# Substitutions in a nanobody designed against a Bacillaceae glutaredoxin family protein

The target was a glutaredoxin family protein from Bacillaceae.

Target sequence: MNKPILFTKRGCVPCSSLKRFLLTETELDYEEIDVDKEPQALEEYDIMSVPTVIIGDKRVTGFSPHEVMQLINEAK

Starting nanobody, numbered sequentially along the chain: QVQLQESGGGLVQAGGSLRLSCAASGNTSSIKSMGWYRQAPGKEREFVAAIYRLGFLDYADSVKGRFTISRDNAKNTVYLQMNSLKPEDTAVYYCASLTGKYWGQGTQVTVSS

Structure prediction before any mutation:
């Protein structure tokens, strides 16, 4: 499985909510990219908004626990 | 192993209500996070609602405000209260663990206009 990537930015409440969800409901080992620190990631990954979770060639944008769970389950 | 059994489906007029139950048996310690899904004939199975380990609730937009998911941990049972039912809610309703490993057999809900 390609390493999951979570895109976030500073002061993003839905980002914090998603990180809490991932910690409590999953065992997902992911890389976090703060787009304020690495703004080139927006263009490189075609990030339109945060939070965004990418696993392989699939992604979920926004705080959507059931879609994130589906993404994780499909990657297994 | 965990076994899931849905009940509470049936025929109801538009605007009516039904309460679905999903009883879990077996090694139920692994099933605190559960969801409801539905599938209408000729359509893909779609997410309806979930209740997570910490009690966080999640609903599809199409049912938000009309459906309520809840849990009785003492009975190892998850409920789906469905109010203001519409013909488009007609489907077989399944409960499942959020990992997708365990699925119930389904219960038919038919909403007539």
């Amino acid at each position: 499985m390609n390493k999951p990537i979570l895109f976030t930015k500073r002061g993003c409440v839905p980002c914090s909510s998603l990180k809490r969800f991932l910690l409590t409901e999953t065992e997902l080992d992911y890389e976090e990219i703060d787009v304020d620190k690495e703004p080139q990631a927006l263009e490189e990954y075609d990030i339109m908004s945060v939070p965004t979770v990418i696993i392989g060639d699939k992604r979920v944008t926004g705080f959507s626990p059931h879609e994130v769970m589906q993404l994780i389950n499909e990657a297994k | 192993q965990v076994q899931l059994q849905e009940s509470g489906g049936g025929l109801v007029q538009a605007g009516g209500s039904l309460r679905l139950s999903c009883a879990a048996s077996g090694n139920t310690s692994s099933i605190k996070s559960m969801g409801w899904y539905r599938q209408a004939p000729g359509k893909e199975r779609e997410f309806v609602a979930a209740i997570y380990r910490l009690g966080f609730l999640d609903y599809a937009d199409s049912v938000k405000g009309r459906f309520t998911i809840s849990r009785d941990n003492a009975k190892n049972t998850v409920y789906l209260q469905m109010n203001s039912l519409k013909p488009e809610d007609t489907a077989v309703y399944y409960c499942a663990s959020l990992t997708g490993k365990y699925w119930g057999q389904g219960t038919q809900v038919t909403v007539s206009s």

All structures and effects on binding described here were computed, and none was measured in an experiment.

## Round 1: D58N

D58N, in CDR2 of the starting design, was predicted to bind worse. The aspartate had rested against target P65 and H66, hydrogen bonding to both the backbone and side chain of H66. The asparagine variant could not be placed reliably. An amide lacks the charge and one acceptor oxygen of a carboxylate, so it may have served these bonds less well. The starting design remained the template, the best design so far.

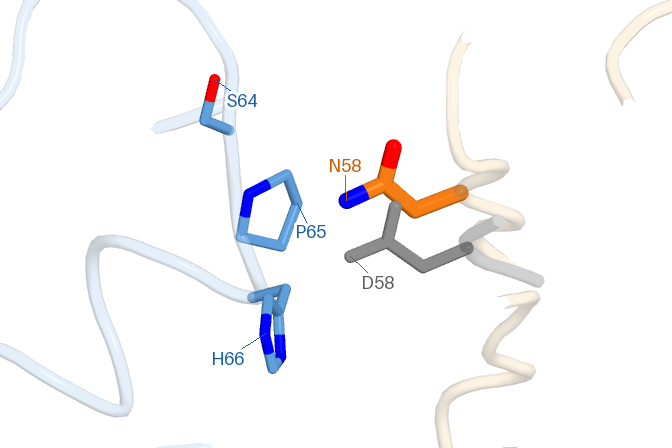
D58N beside target S64, P65 and H66, with the old side chain in gray, the new one in orange and target residues in blue. Throughout, dashed lines are the polar contacts of just the one model drawn; the text goes by what most predictions agree on, which may be fewer bonds.

## Round 2: L54E

L54E, also in CDR2, left predicted binding about the same. The leucine had touched target T24. The glutamate kept that contact and added target E25, including a hydrogen bond from its own backbone, but binder S33 lost its bond to E25. These changes may have offset each other, and the template retained L54.

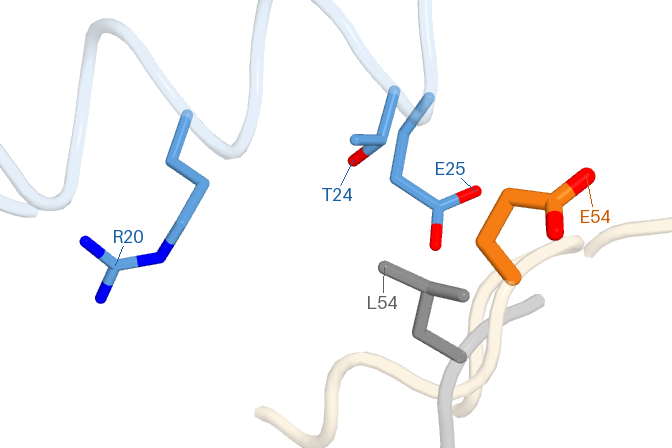
L54E with target R20, T24 and E25.

## Round 3: F56Y

With F56Y in CDR2, the nanobody was more likely to bind, by the model. Both rings lay against target F63, and the added hydroxyl made no identified hydrogen bond. Nearby, binder L54 gained a contact with target R20, suggesting that a small adjustment of the loop was responsible. Y56 entered the template.

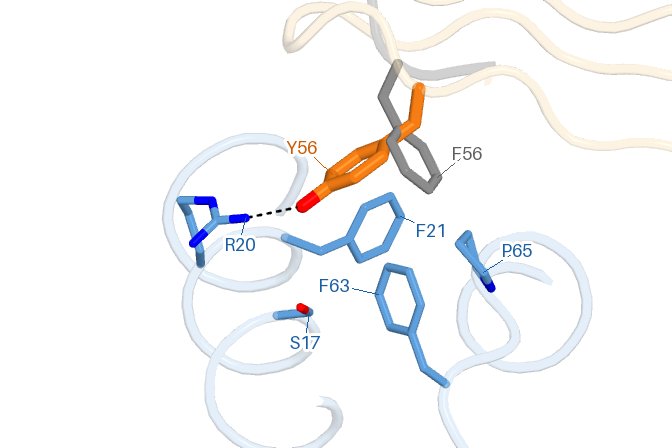
F56Y with target S17, R20, F21, F63 and P65.

## Round 4: Y52P

The CDR2 substitution Y52P was predicted to bind far worse. The tyrosine had spanned target F21, E25 and P65 and hydrogen bonded to the backbone of H66. With proline, the model found no dependable arrangement of the complex. Proline has neither the reach nor the hydroxyl of tyrosine, and probably left this patch uncovered. Y52 was kept.

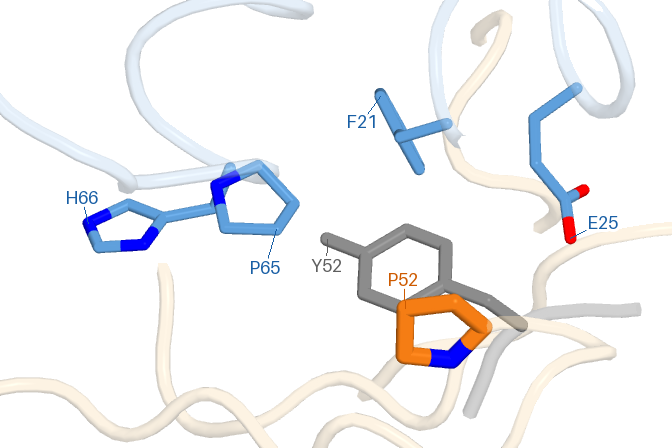
Y52P with target F21, E25, P65 and H66.

## Round 5: R53W

R53W made binding much less likely, by the model. This CDR2 arginine had leaned on target T24 and hydrogen bonded to its backbone, while its own backbone bonded to target E25. The position of the tryptophan variant was uncertain. A flexible, positive side chain plausibly suited this polar, acidic site better than a rigid ring. The template was unchanged.

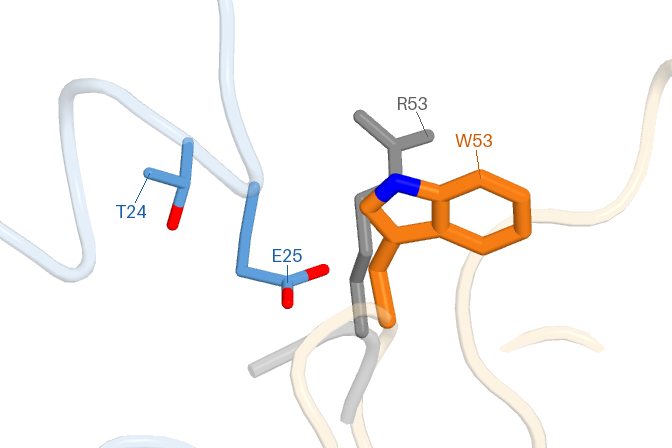
R53W with target T24 and E25.

## Round 6: S33D

The design carrying S33D in CDR1 was predicted to bind worse. The serine had hydrogen bonded to target E25, and no trustworthy complex emerged once it was replaced. Aspartate would exchange a hydrogen bond donor for a negative charge facing another carboxylate, a likely source of repulsion. S33 stayed.

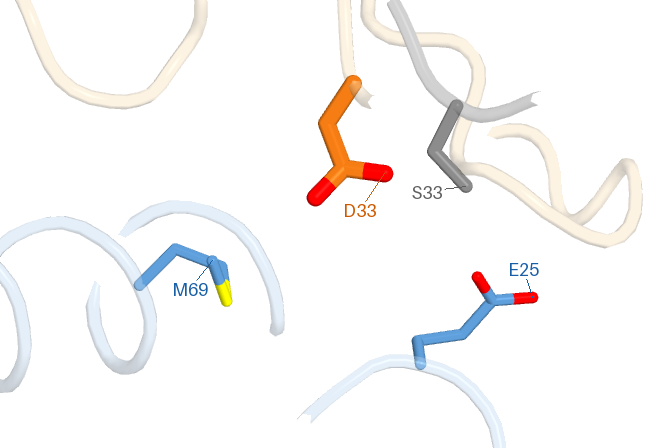
S33D with target E25 and M69.

## Round 7: L98T and G100E

Together, the CDR3 substitutions L98T and G100E were predicted to bind better. T98 gave up the leucine's contact with target M69 but preserved the backbone hydrogen bond to target N73. E100 settled against N73, which the glycine had only grazed. Elsewhere in the binder, Y52 reached target M69 and Y56 reached target F21. Fuller coverage of the surface may explain the gain, although neither substitution was tested alone. Both were carried forward.

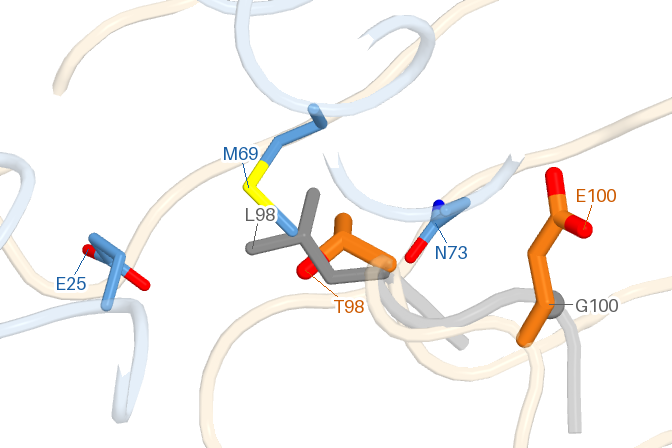
L98T and G100E with target E25, M69 and N73.

## Round 8: L54Y

L54Y was less likely to bind than the template, by the model. The leucine had by then touched target R20 and T24 and made a backbone hydrogen bond to E25. Tyrosine retained only the T24 contact, and binder E100 lost touch with target N73. The ring may have fitted poorly beside R20 and shifted the nanobody. It was not adopted.

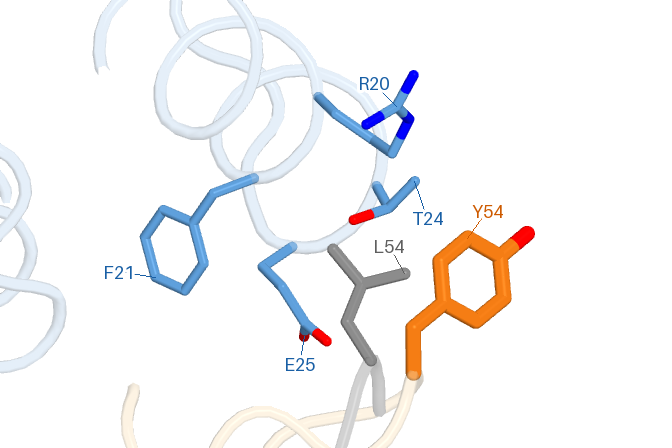
L54Y with target R20, F21, T24 and E25.

## Round 9: L54E

Applied to the current template, L54E was predicted to bind better. The glutamate relinquished the leucine's contacts with target T24 and E25, but lay against target R20 and formed a salt bridge with it. Binder R53 also gained contact with E25. In round 2 the same substitution had formed no salt bridge and brought no benefit, so the intervening substitutions may have positioned the loop for this charge pair. E54 joined the template.

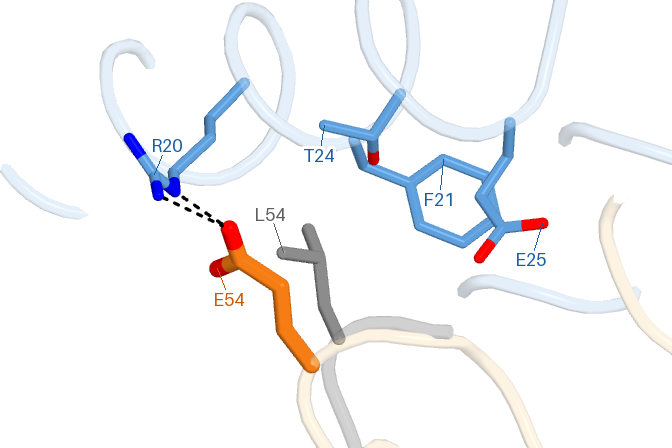
L54E with target R20, F21, T24 and E25.

## Round 10: Y52A and Y56L

Combining Y52A with Y56L gave a design predicted to bind far worse. Binder Y52 had covered target F21, E25, P65 and M69, while binder Y56 had met F63 and P65. Without the two rings, the complex could not be modelled with confidence. Loss of a largely nonpolar contact surface was a plausible cause, but the effects of the two substitutions could not be separated. Neither was retained.

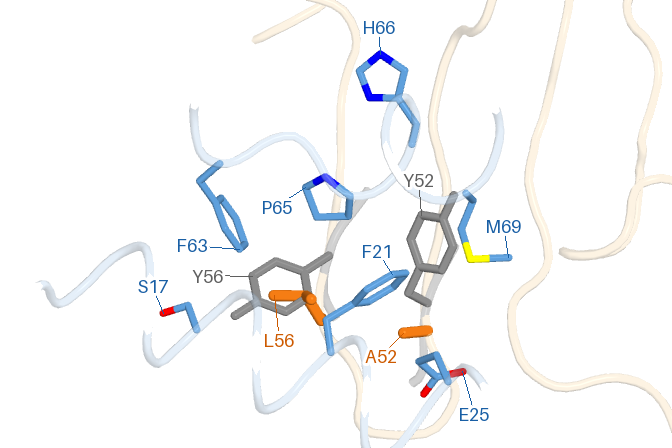
Y52A and Y56L with target S17, F21, E25, F63, P65, H66 and M69.

## Round 11: Y52S

Y52S alone left the nanobody much less likely to bind, by the model. Serine preserved a hydroxyl but was too short to replace the ring across target F21, E25, P65 and M69, and no reliable placement was found. Proline, alanine and serine had all appeared at this position in poorly performing designs, which pointed to a need for a large aromatic side chain. The template kept Y52.

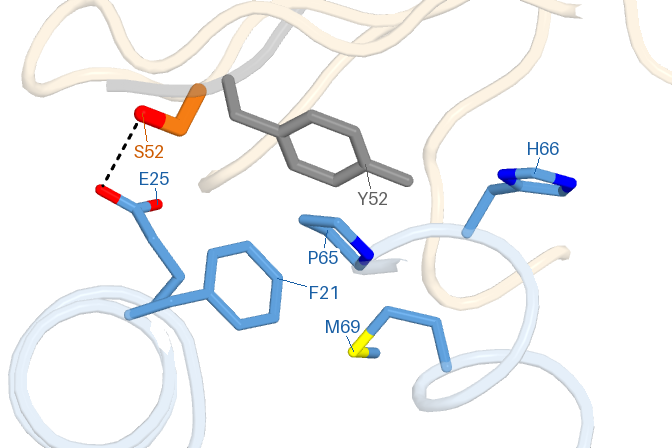
Y52S with target F21, E25, P65, H66 and M69.

## Round 12: R53Y and T98W

The pair R53Y and T98W was predicted to bind far worse. Binder R53 had touched target E25, and the backbones of R53 and T98 had hydrogen bonded to target E25 and N73, respectively. The variant had no well-defined position on the target. Backbone bonds require close approach, which either ring could have obstructed, and tyrosine also removed a positive charge near E25. Both substitutions were discarded.

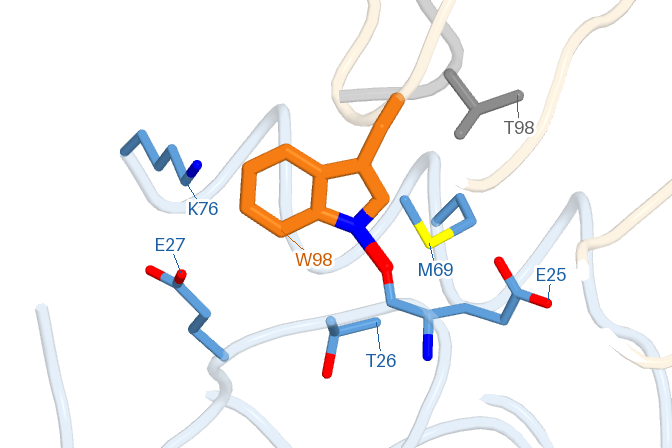
T98W with target E25, T26, E27, M69 and K76.

## Round 13: T98F

For T98F on its own, the model made binding much less likely. The threonine had engaged target N73 through its backbone, and the phenylalanine variant yielded no credible complex. An aromatic residue here was therefore enough to disrupt the prediction. Since leucine and threonine had both supported the bond, the site appeared to lack room for a ring. T98 remained.

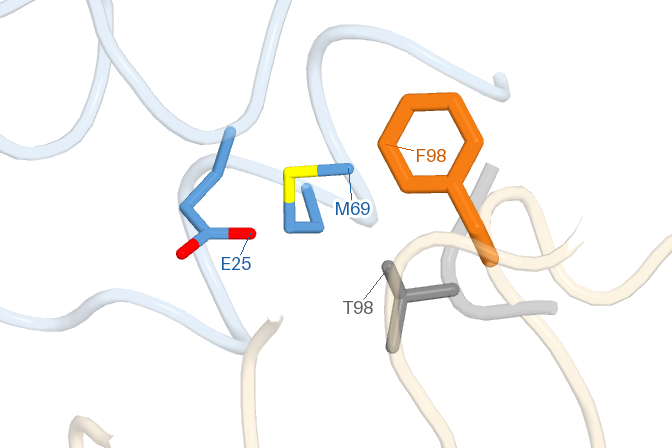
T98F with target E25 and M69.

## Round 14: Y56I

Y56I produced a nanobody predicted to bind better. The tyrosine had touched target F63 and P65, whereas isoleucine touched only P65. Binder R53 also lost its packing against target E25, as did binder D58 against target H66. These losses did not explain the improvement, but the result indicated that position 56 did not require an aromatic ring. I56 was carried forward.

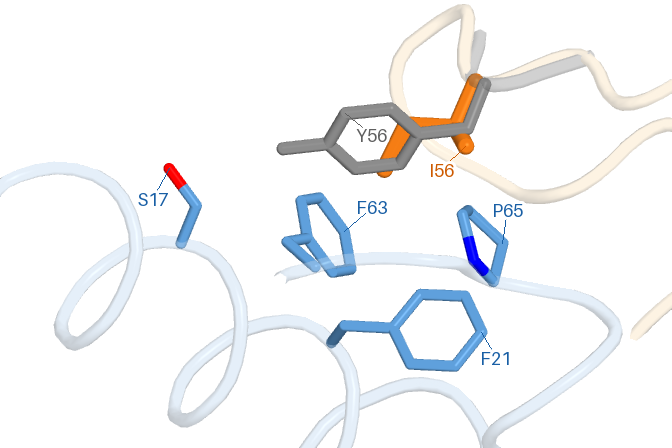
Y56I with target S17, F21, F63 and P65.

## Round 15: I31V and K32Y

With I31V and K32Y in CDR1, binding became more likely, by the model. Neither residue at position 31 made a consistent target contact. K32 had touched target E25, but Y32 had no stable partner, and binder R53 regained its packing against E25. The effect may have been indirect, through loop shape, and could not be assigned to either substitution. Both entered the template.

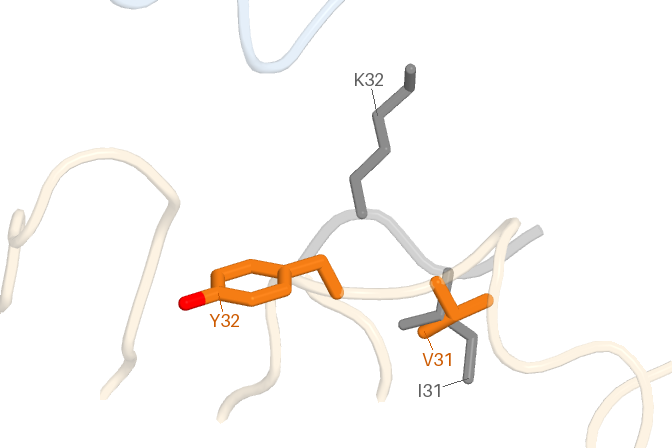
K32Y and I31V, with the old binder laid onto the new pose and no target residue close enough to be drawn.

## Round 16: E54V

E54V was predicted to bind far worse. Valine touched target T24 but could not reproduce the salt bridge to target R20. Binder I56 lost its contact with target P65, although binder D58 regained packing and a side-chain hydrogen bond with target H66. The charge pair probably mattered more than the recovered contacts, consistent with round 9. The template kept E54.

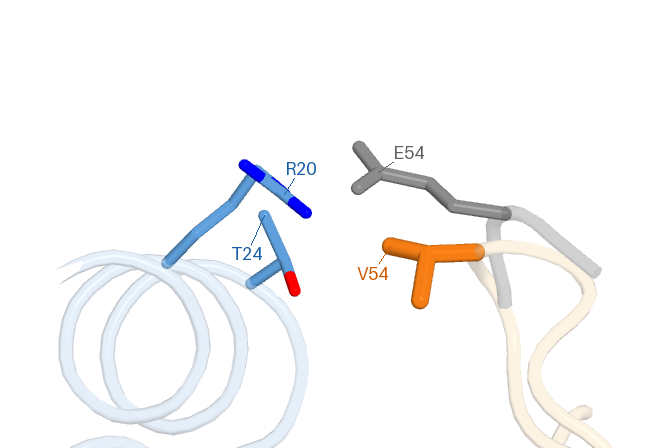
E54V with target R20 and T24.

## Final design

The best design was the template from round 15, carrying I31V, K32Y, L54E, F56I, L98T and G100E. It had a confidently modelled interface and was predicted to bind far better than the starting nanobody.

Final sequence: QVQLQESGGGLVQAGGSLRLSCAASGNTSSVYSMGWYRQAPGKEREFVAAIYREGILDYADSVKGRFTISRDNAKNTVYLQMNSLKPEDTAVYYCASTTEKYWGQGTQVTVSS

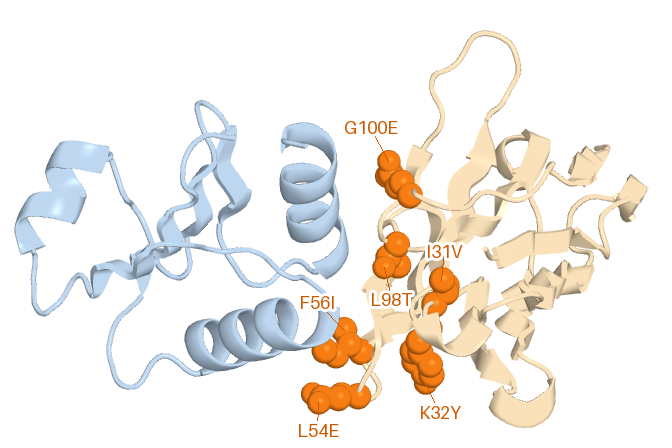
The final complex, with the target in pale blue, the binder in pale orange and side chains that differ from the start as orange spheres.

## What the predictions favored for this target

The predictions favored an interface carried mainly by CDR2, with a large aromatic residue, Y52, across target F21, E25, P65 and M69. Beside it, target P65 was met by a hydrophobic residue at binder position 56, where isoleucine did best. Binder D58 accepted a hydrogen bond from the backbone of target H66, and framework F47, which was never varied, rested against that histidine.

Around this core, the model preferred complementary polar groups: the small donor S33 and the flexible, positive R53 at target E25, and E54 wherever it could pair with target R20. In CDR3, it favored a non-aromatic residue at position 98 with its backbone bonded to target N73, and T98 with E100 was the best combination tried. V31 and Y32 helped as a pair without steady target contact.

The changes to avoid, according to the predictions, were small residues at binder position 52, aromatic rings at 53 or 98, a negative charge at 33, an amide in place of the carboxylate at 58, and tyrosine or valine at 54.